User: The target is the LppX_LprAFG lipoprotein from Amycolatopsis.

Target sequence: MRKTTTFAVAAGAALALALTGCGSKTENGTASPAGQAQDQSGSGSGLAAPFGDVLKLADAAKQGTEKSKSAKMSMNMSLGGQAVTANGAMTFDGPNPKFTMTMDSPQGATDMRYLDNTIYLKVPPEQAAQYGTDKAWLKISPDAGDPLSQTLSKSMQQASKQSDPTQILDQVAKAGRIVGSDQTELNGQQVNHYRVELDVNKAVDQFTGDLPAEVKDQMTKMLAGKDIKIPAELWLDKDQLPLQVTMDETRMMQAMGAGAQGAGKITVKYSDWGAPVDVTAPPADQVGDFSEIAKQLGGGH

Starting minibinder sequence: GKKDKEFLLILIKVLQALQFINNKSPYRFLFPFFFILEKDIEKDDDKKALEIVEEFIEFFKKFDPNHPALKILEEIEKELKQ

Backbone model:
């Protein structure tokens, strides 16, 4: 049916032929079996040709991503020309997620740590002094006695359980069309770069996430008949792990009634897939209790 | 007061982190607005901050009244209206 048959068989056969051809020892104009498939350096990128099929692209990237239980993540977003950045390292698996992050702020970078269902937020000294403390960190615990600490902790726990780096790959499989691809270099690595158009009408449930069924029905009705396209780009390494993803969700934001807040472009960069996430609680003598601040301002017990 | 501003900034930082770790549709677009909200609070532009907060409270009440950010936004609204 499709006029283009992307022949993965040829790639597989080429790999077998390269192996039979002793491909690592190239060179010197011999009928060296690897010469035609390998550059003269013998280094070989190990990079397969870009997929032409969006389902194969999504499946390959999802398999690589699902084996990894952690990554470093850098998120850059633009809104009305203003760039916003956050950086962190997080786990994606298990009942006890943990992460560190650094967020830009007008007062400088702000640090947060999350482990054991507990939030540790680093505060500037002048902010801490406003509450009569010299502690550099505020602890927000699910076991605190005040309702606000419990709400903040529950919100973070819910968000952590919903963290899923494969969502974009499911969206690509269900709603995506590859509009172009190339092989290029990203941060010194050879990558396959894909430009993808996501058609939200093809997979509304993949764009609504884990919302309750009644809310999904309302959003499905609201989005039905609207021609919402999300331009996206993916950069995959030789192991099919995403190193960078961009999405322009401006149309999605507008359709969901978020107002006229401008463009919704996001860039997410990933590194250190599968590496341990080293998160420890701050030293106890540097930790103040957010529940004491909440009692002063909100009246919790 | 200065205490009220710092309390607001703590709540906003939690919102930013909540959105950073849960960067999925349909809520991915919230991340930049929580930074704009921080910027408005830092500049003492409580009117602009309140407009953002009220818009998202109305949005969540309509589309996802059980979303974890909603109660946090309501606390911010309450503080801004003091």
């Amino acid at each position: 049916m499709r006029k283009t048959t992307t022949f993965a068989v040829a790639a597989g056969a080429a790999l077998a032929l390269a192996l039979t051809g002793c491909g690592s020892k190239t060179e010197n104009g011999t009928a060296s079996p690897a010469g035609q498939a390998q550059d003269q350096s013998g280094s070989g990128s190990g990079l397969a040709a870009p997929f032409g099929d969006v389902l194969k692209l999504a499946d390959a990237a999802k398999q690589g991503t699902e084996k990894s239980k952690s990554a470093k993540m850098s998120m850059n977003m633009s809104l009305g020309g203003q760039a916003v950045t956050a950086n962190g390292a997080m786990t994606f698996d298990g009942p006890n997620p943990k992460f560190t992050m650094t967020m830009d702020s007008p007062q400088g970078a702000t640090d947060m740590r999350y482990l054991d269902n507990t939030i540790y937020l680093k505060v500037p000294p002048e902010q801490a002094a406003q509450y009569g403390t010299d502690k550099a960190w505020l602890k927000i615990s699910p076991d605190a006695g005040d309702p606000l600490s419990q709400t903040l902790s529950k919100s973070m726990q819910q968000a952590s359980k919903q963290s899923d780096p494969t969502q974009i790959l499911d969206q690509v499989a269900k709603a995506g069309r590859i509009v172009g691809s190339d092989q290029t270099e990203l941060n010194g690595q050879q990558v396959n770069h894909y430009r993808v158009e996501l058609d939200v009408n093809k997979a509304v449930d993949q764009f609504t996430g884990d919302l309750p069924a009644e809310v999904k029905d309302q959003m499905t009705k609201m989005l039905a008949g609207k021609d919402i396209k999300i331009p996206a780009e993916l950069w995959l390494d030789k192991d099919q792990l995403p190193l960078q993803v961009t999405m322009d969700e401006t149309r999605m934001m507008q359709a969901m009634g978020a107002g006229a807040q401008g463009a919704g472009k996001i860039t997410v960069k990933y590194s250190d897939w599968g590496a341990p996430v080293d998160v420890t609680a701050p030293p106890a003598d540097q930790v103040g209790d957010f529940s004491e601040i909440a009692k002063q301002l909100g009246g919790g017990h | 007061g200065k205490k009220d501003k710092e309390f607001l900034l703590i709540l906003i930082k939690v919102l930013q982190a909540l959105q950073f770790i849960n960067n999925k549709s349909p809520y991915r677009f919230l991340f930049p607005f929580f930074f704009i909200l921080e910027k408005d609070i830092e500049k003492d532009d409580d009117k602009k901050a309140l407009e953002i907060v009220e818009e998202f409270i109305e949005f969540f009440k309509k589309f996802d009244p059980n979303h974890p950010a909603l109660k946090i936004l309501e606390e911010i609204e309450k503080e801004l209206k003091q």

Expert: Every structure and binding outcome here is predicted by computation, and none is measured.

User: What does the binder edit E42W do?

Expert: E42W is predicted to bind worse than the starting design. E42, in the binder's second helix, rests against target Q107, whereas the tryptophan finds no lasting partner. The binder also shifts, losing the hydrogen bond from its E6 to target Q127. A bulky ring may be a poor match for this polar spot on a target loop.

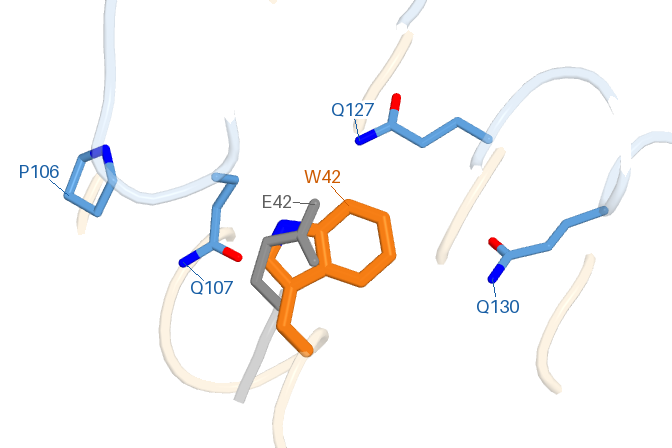
E42W is shown with the old side chain in gray, the new one in orange, and target P106, Q107, Q127 and Q130 in blue. These views use one predicted model apiece and draw its polar contacts as dashes; the text counts only contacts that most of the models share.

User: What about P68A?

Expert: P68A ranks worse than the start. In the loop before the binder's fourth helix, P68 touches target S155 and Q158 and hydrogen-bonds through its backbone to S155. Alanine keeps all of this, so those contacts do not explain the drop. Proline's rigid ring may help hold the loop in shape.

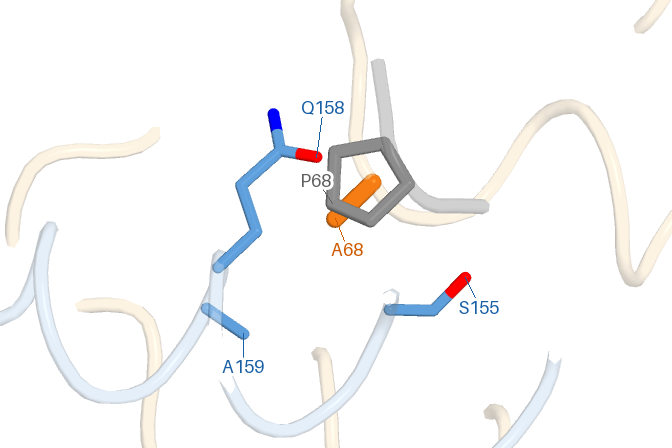
P68A is shown near target S155, Q158 and A159, with the old binder laid onto the new pose.

User: How does F20D fare?

Expert: Predicted affinity falls sharply with F20D. In the starting design, F20 reaches from the binder's first helix into a pocket formed by target M73, M75, A86, N87, G88, M90 and M101. The mutant cannot be placed reliably, so its contacts are unknown. Aspartate probably fails to fill this methionine-rich space, and burying its charge there would be costly.

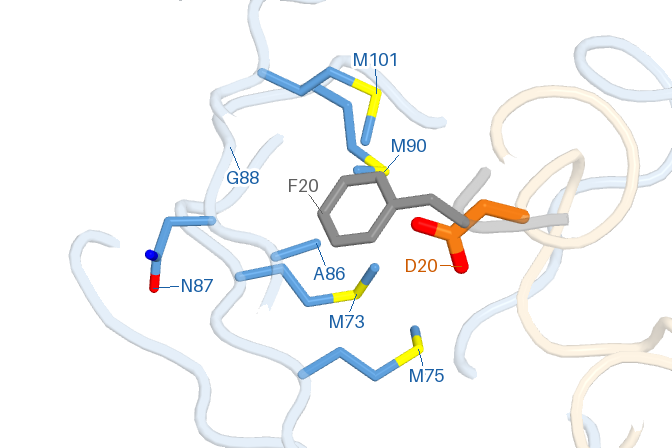
The F20D mutant is laid onto the earlier design's pose among target M73, M75, A86, N87, G88, M90 and M101.

User: And E38N?

Expert: E38N ranks far worse than the start. In the binder's second helix, E38 only grazes target S105, and the asparagine only grazes target Q107. Such faint contacts do not account for so large a loss. Asparagine is less inclined to form a helix than glutamate, so the cause may lie in the binder's own structure.

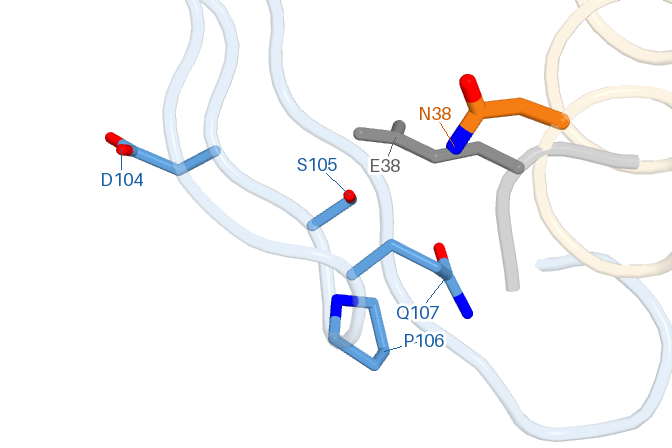
E38N is shown beside target D104, S105, P106 and Q107.

User: What happens with P68K?

Expert: The modelled interaction gets much weaker with P68K, so the start remains the running best. Lysine still touches target Q158, but loses proline's packing and backbone hydrogen bond with target S155. The bond from binder E6 to target Q127 goes too. A long, flexible side chain may leave this loop less well organized.

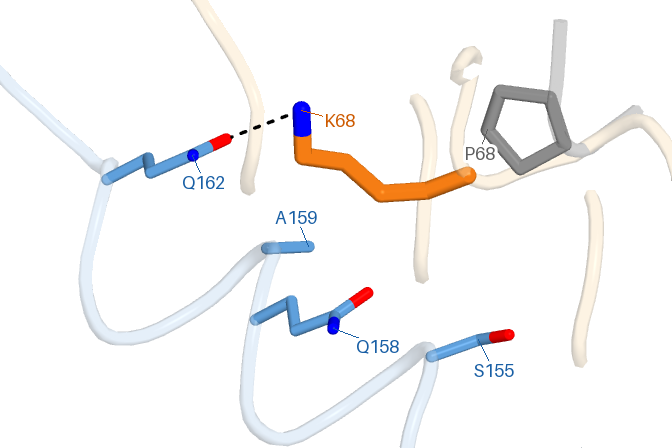
P68K is shown with target S155, Q158, A159 and Q162.

User: How does D4K compare?

Expert: D4K is predicted to improve binding, and this mutant becomes the running best. Near the start of the binder's first helix, D4 just brushes target L297, and the lysine has no persistent partner. The gains appear elsewhere: binder F29 meets target G12 and L15, and binder E55 hydrogen-bonds to target T6. Reversing the charge may act indirectly, but no contact at the edited position explains the result.

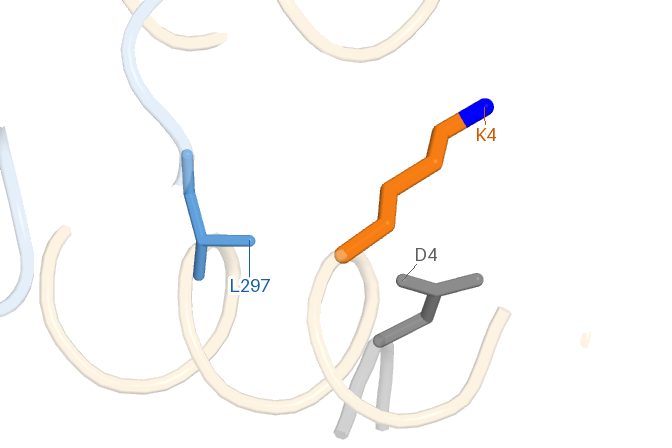
D4K is shown near target L297.

User: With D4K carried forward, what does E51D do?

Expert: E51D leaves predicted affinity about the same and is not kept. Neither side chain at this position in the binder's third helix engages the target consistently. Some contacts drop out elsewhere, including binder F29 with target L15, but shortening this side chain while keeping its charge seems to matter little.

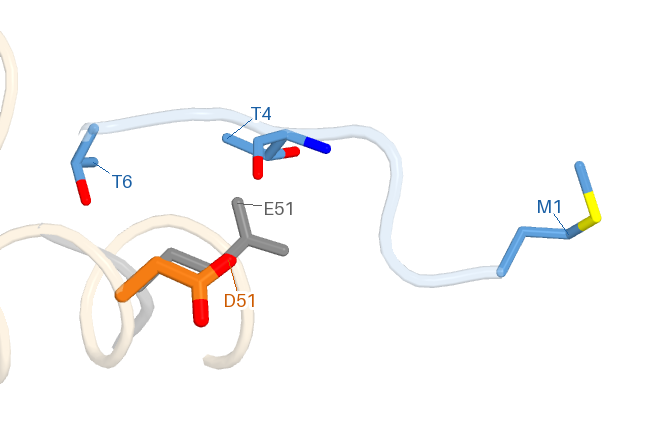
E51D is shown with target M1, T4 and T6.

User: What does P68K do on top of D4K?

Expert: Here P68K is predicted to bind far worse than the running best. This time lysine retains proline's contacts with target S155, Q158 and A159, including the backbone hydrogen bond, and adds a hydrogen bond to target Q162. However, the binder shifts: its I21 leaves target M156, and its N23 loses a hydrogen bond to target S163 and packing with D164. Since lysine fares badly with or without the S155 bond, the missing proline ring is a likelier common cause.

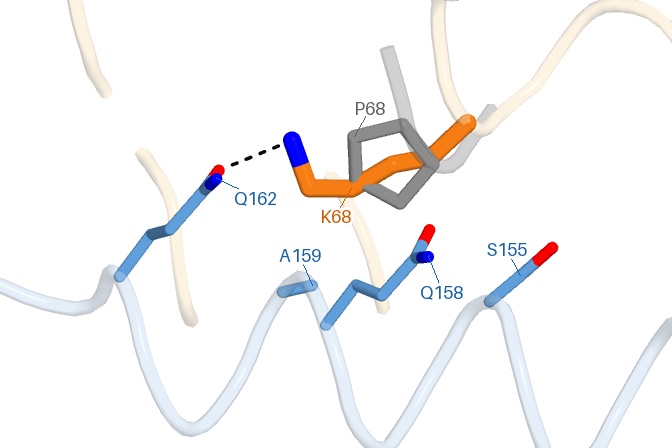
P68K in the D4K design is shown with target S155, Q158, A159 and Q162.

User: What about L11I?

Expert: L11I ranks about level with the running best, so leucine stays. From the binder's first helix, L11 lies against target L148 and L152. Isoleucine reaches only L148, while binder V14 picks up L152. The hydrophobic patch remains covered, which may be why the different branching is tolerated.

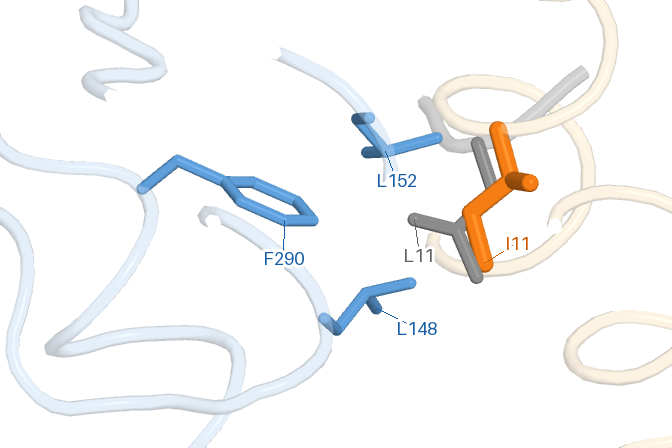
L11I is shown beside target L148, L152 and F290.

User: How does Q16D turn out?

Expert: Q16D is predicted to impair binding severely. Both side chains touch target M103 from the binder's first helix, but the mutant settles differently. Its L18 loses target A159, and its N23 loses contacts with target S163 and D164. A negative charge beside methionine may be unfavorable, and aspartate also supports a helix less well than glutamine.

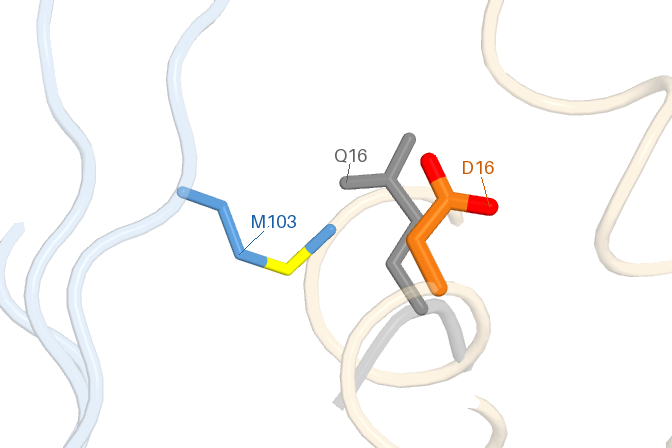
Q16D is shown next to target M103.

User: And A17F?

Expert: Predicted affinity rises with A17F, which joins D4K in the running best. In the binder's first helix, A17 touches target M101 and M112. Phenylalanine keeps both and extends to target M103, T110 and D111. The ring plausibly fills spare room against the target's strands, where flexible methionines can mold around it. The gain comes even though binder I10 loses target L121 and binder K13 loses its hydrogen bond to target T110.

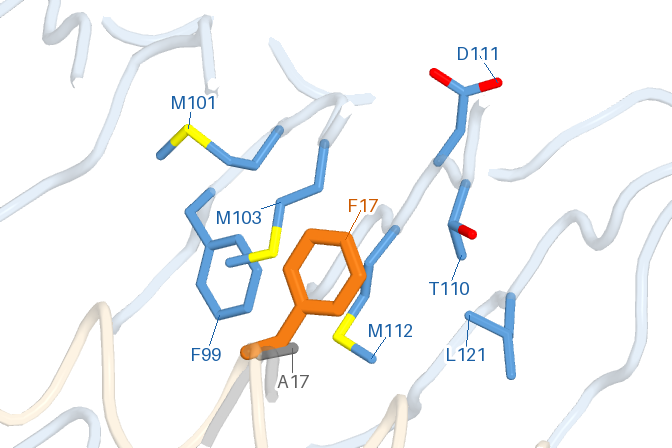
A17F is shown among target F99, M101, M103, T110, D111, M112 and L121.

User: With D4K and A17F in place, what does H67N do?

Expert: The modelled interaction is essentially unchanged by H67N, and the edit is left out. Neither histidine nor asparagine holds on to the target from this binder loop. Elsewhere, binder N23 gains hydrogen bonds to target Q162 and S163, while binder I21 loses its bond to S163, changes that may offset each other.

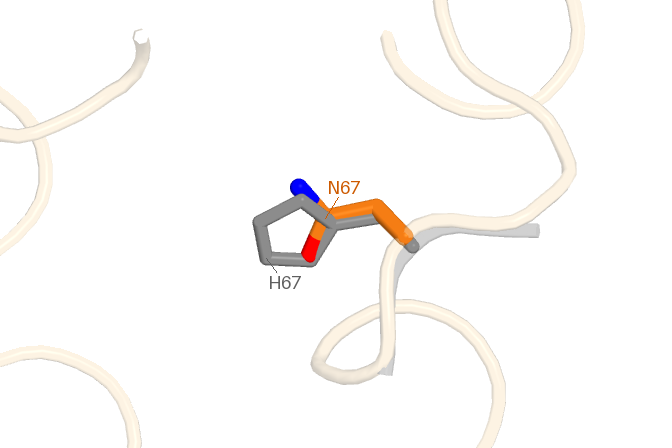
H67N is shown with no target residue close enough to be drawn.

User: What is the effect of P68Y?

Expert: P68Y ranks worse than the running best. Tyrosine still leans on target S155, but gives up the backbone hydrogen bond to it and the contacts with target Q158 and A159, and the binder moves. Small, charged and aromatic replacements all fall short here, which suggests that the loop benefits from proline's constrained backbone.

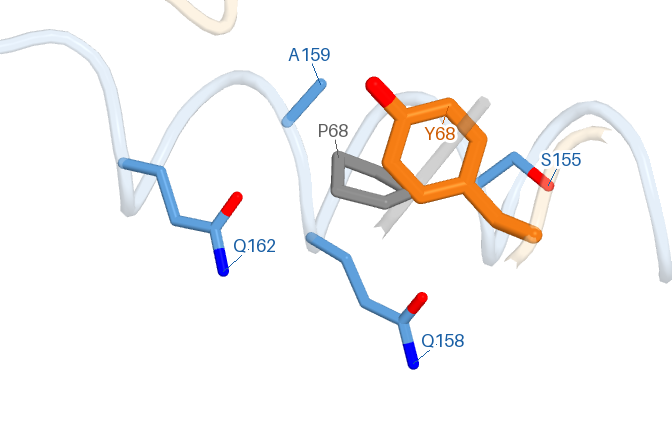
P68Y is shown with target S155, Q158, A159 and Q162.

User: How about N66E?

Expert: N66E is predicted to bind about as well as the running best and is not carried forward. Both residues hydrogen-bond to target Q158 through the backbone of this binder loop, which probably explains why swapping the side chain has little effect.

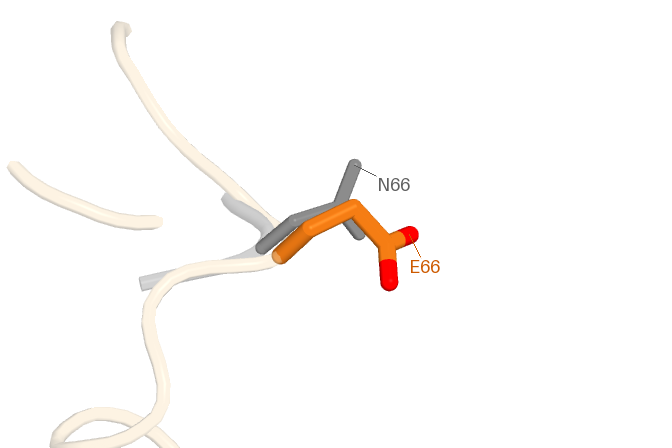
N66E is shown in close-up, with no target residue near enough to appear.

User: Which design is best overall?

Expert: The mutant carrying D4K and A17F ranks best, far better than the start, and its interface is predicted with confidence.

Final sequence: GKKKKEFLLILIKVLQFLQFINNKSPYRFLFPFFFILEKDIEKDDDKKALEIVEEFIEFFKKFDPNHPALKILEEIEKELKQ

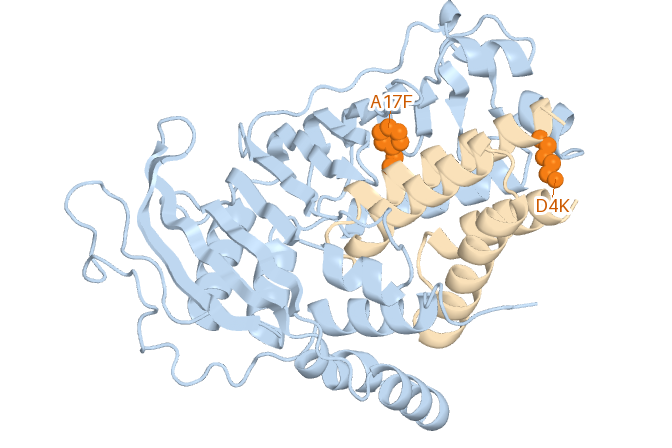
The final complex is shown with the target in pale blue, the binder in pale orange, and the D4K and A17F side chains as orange spheres.

User: What does this target want from a binder?

Expert: The predictions favor a broad hydrophobic interface, with aromatic rings at binder positions 17 and 20 against the target's methionine-rich strands. Binder F17 covers target M101, M103 and M112, while binder F20 meets target M73, M75, A86, M101 and M103.

Other nonpolar contacts surround these, though no edit tests them. Binder F7 and I10 meet target F290, and binder L18 and I21 meet target M156 and A159. From the binder's second helix, F29, F31, P32, F33 and F35 together cover target M77, M253, M256 and their neighbors.

The predictions also favor proline at binder position 68, beside target S155 and Q158, and either leucine or isoleucine at 11, facing target L148. Lysine is preferred to aspartate at 4, without a direct contact to explain it. Binder positions 51, 66 and 67 tolerate the polar swaps tried.

They argue against aspartate at binder positions 16 and 20, next to target methionines, and against alanine, lysine or tyrosine at 68. Tryptophan at 42 is also disfavored, as is asparagine at 38, even though position 38 hardly meets the target.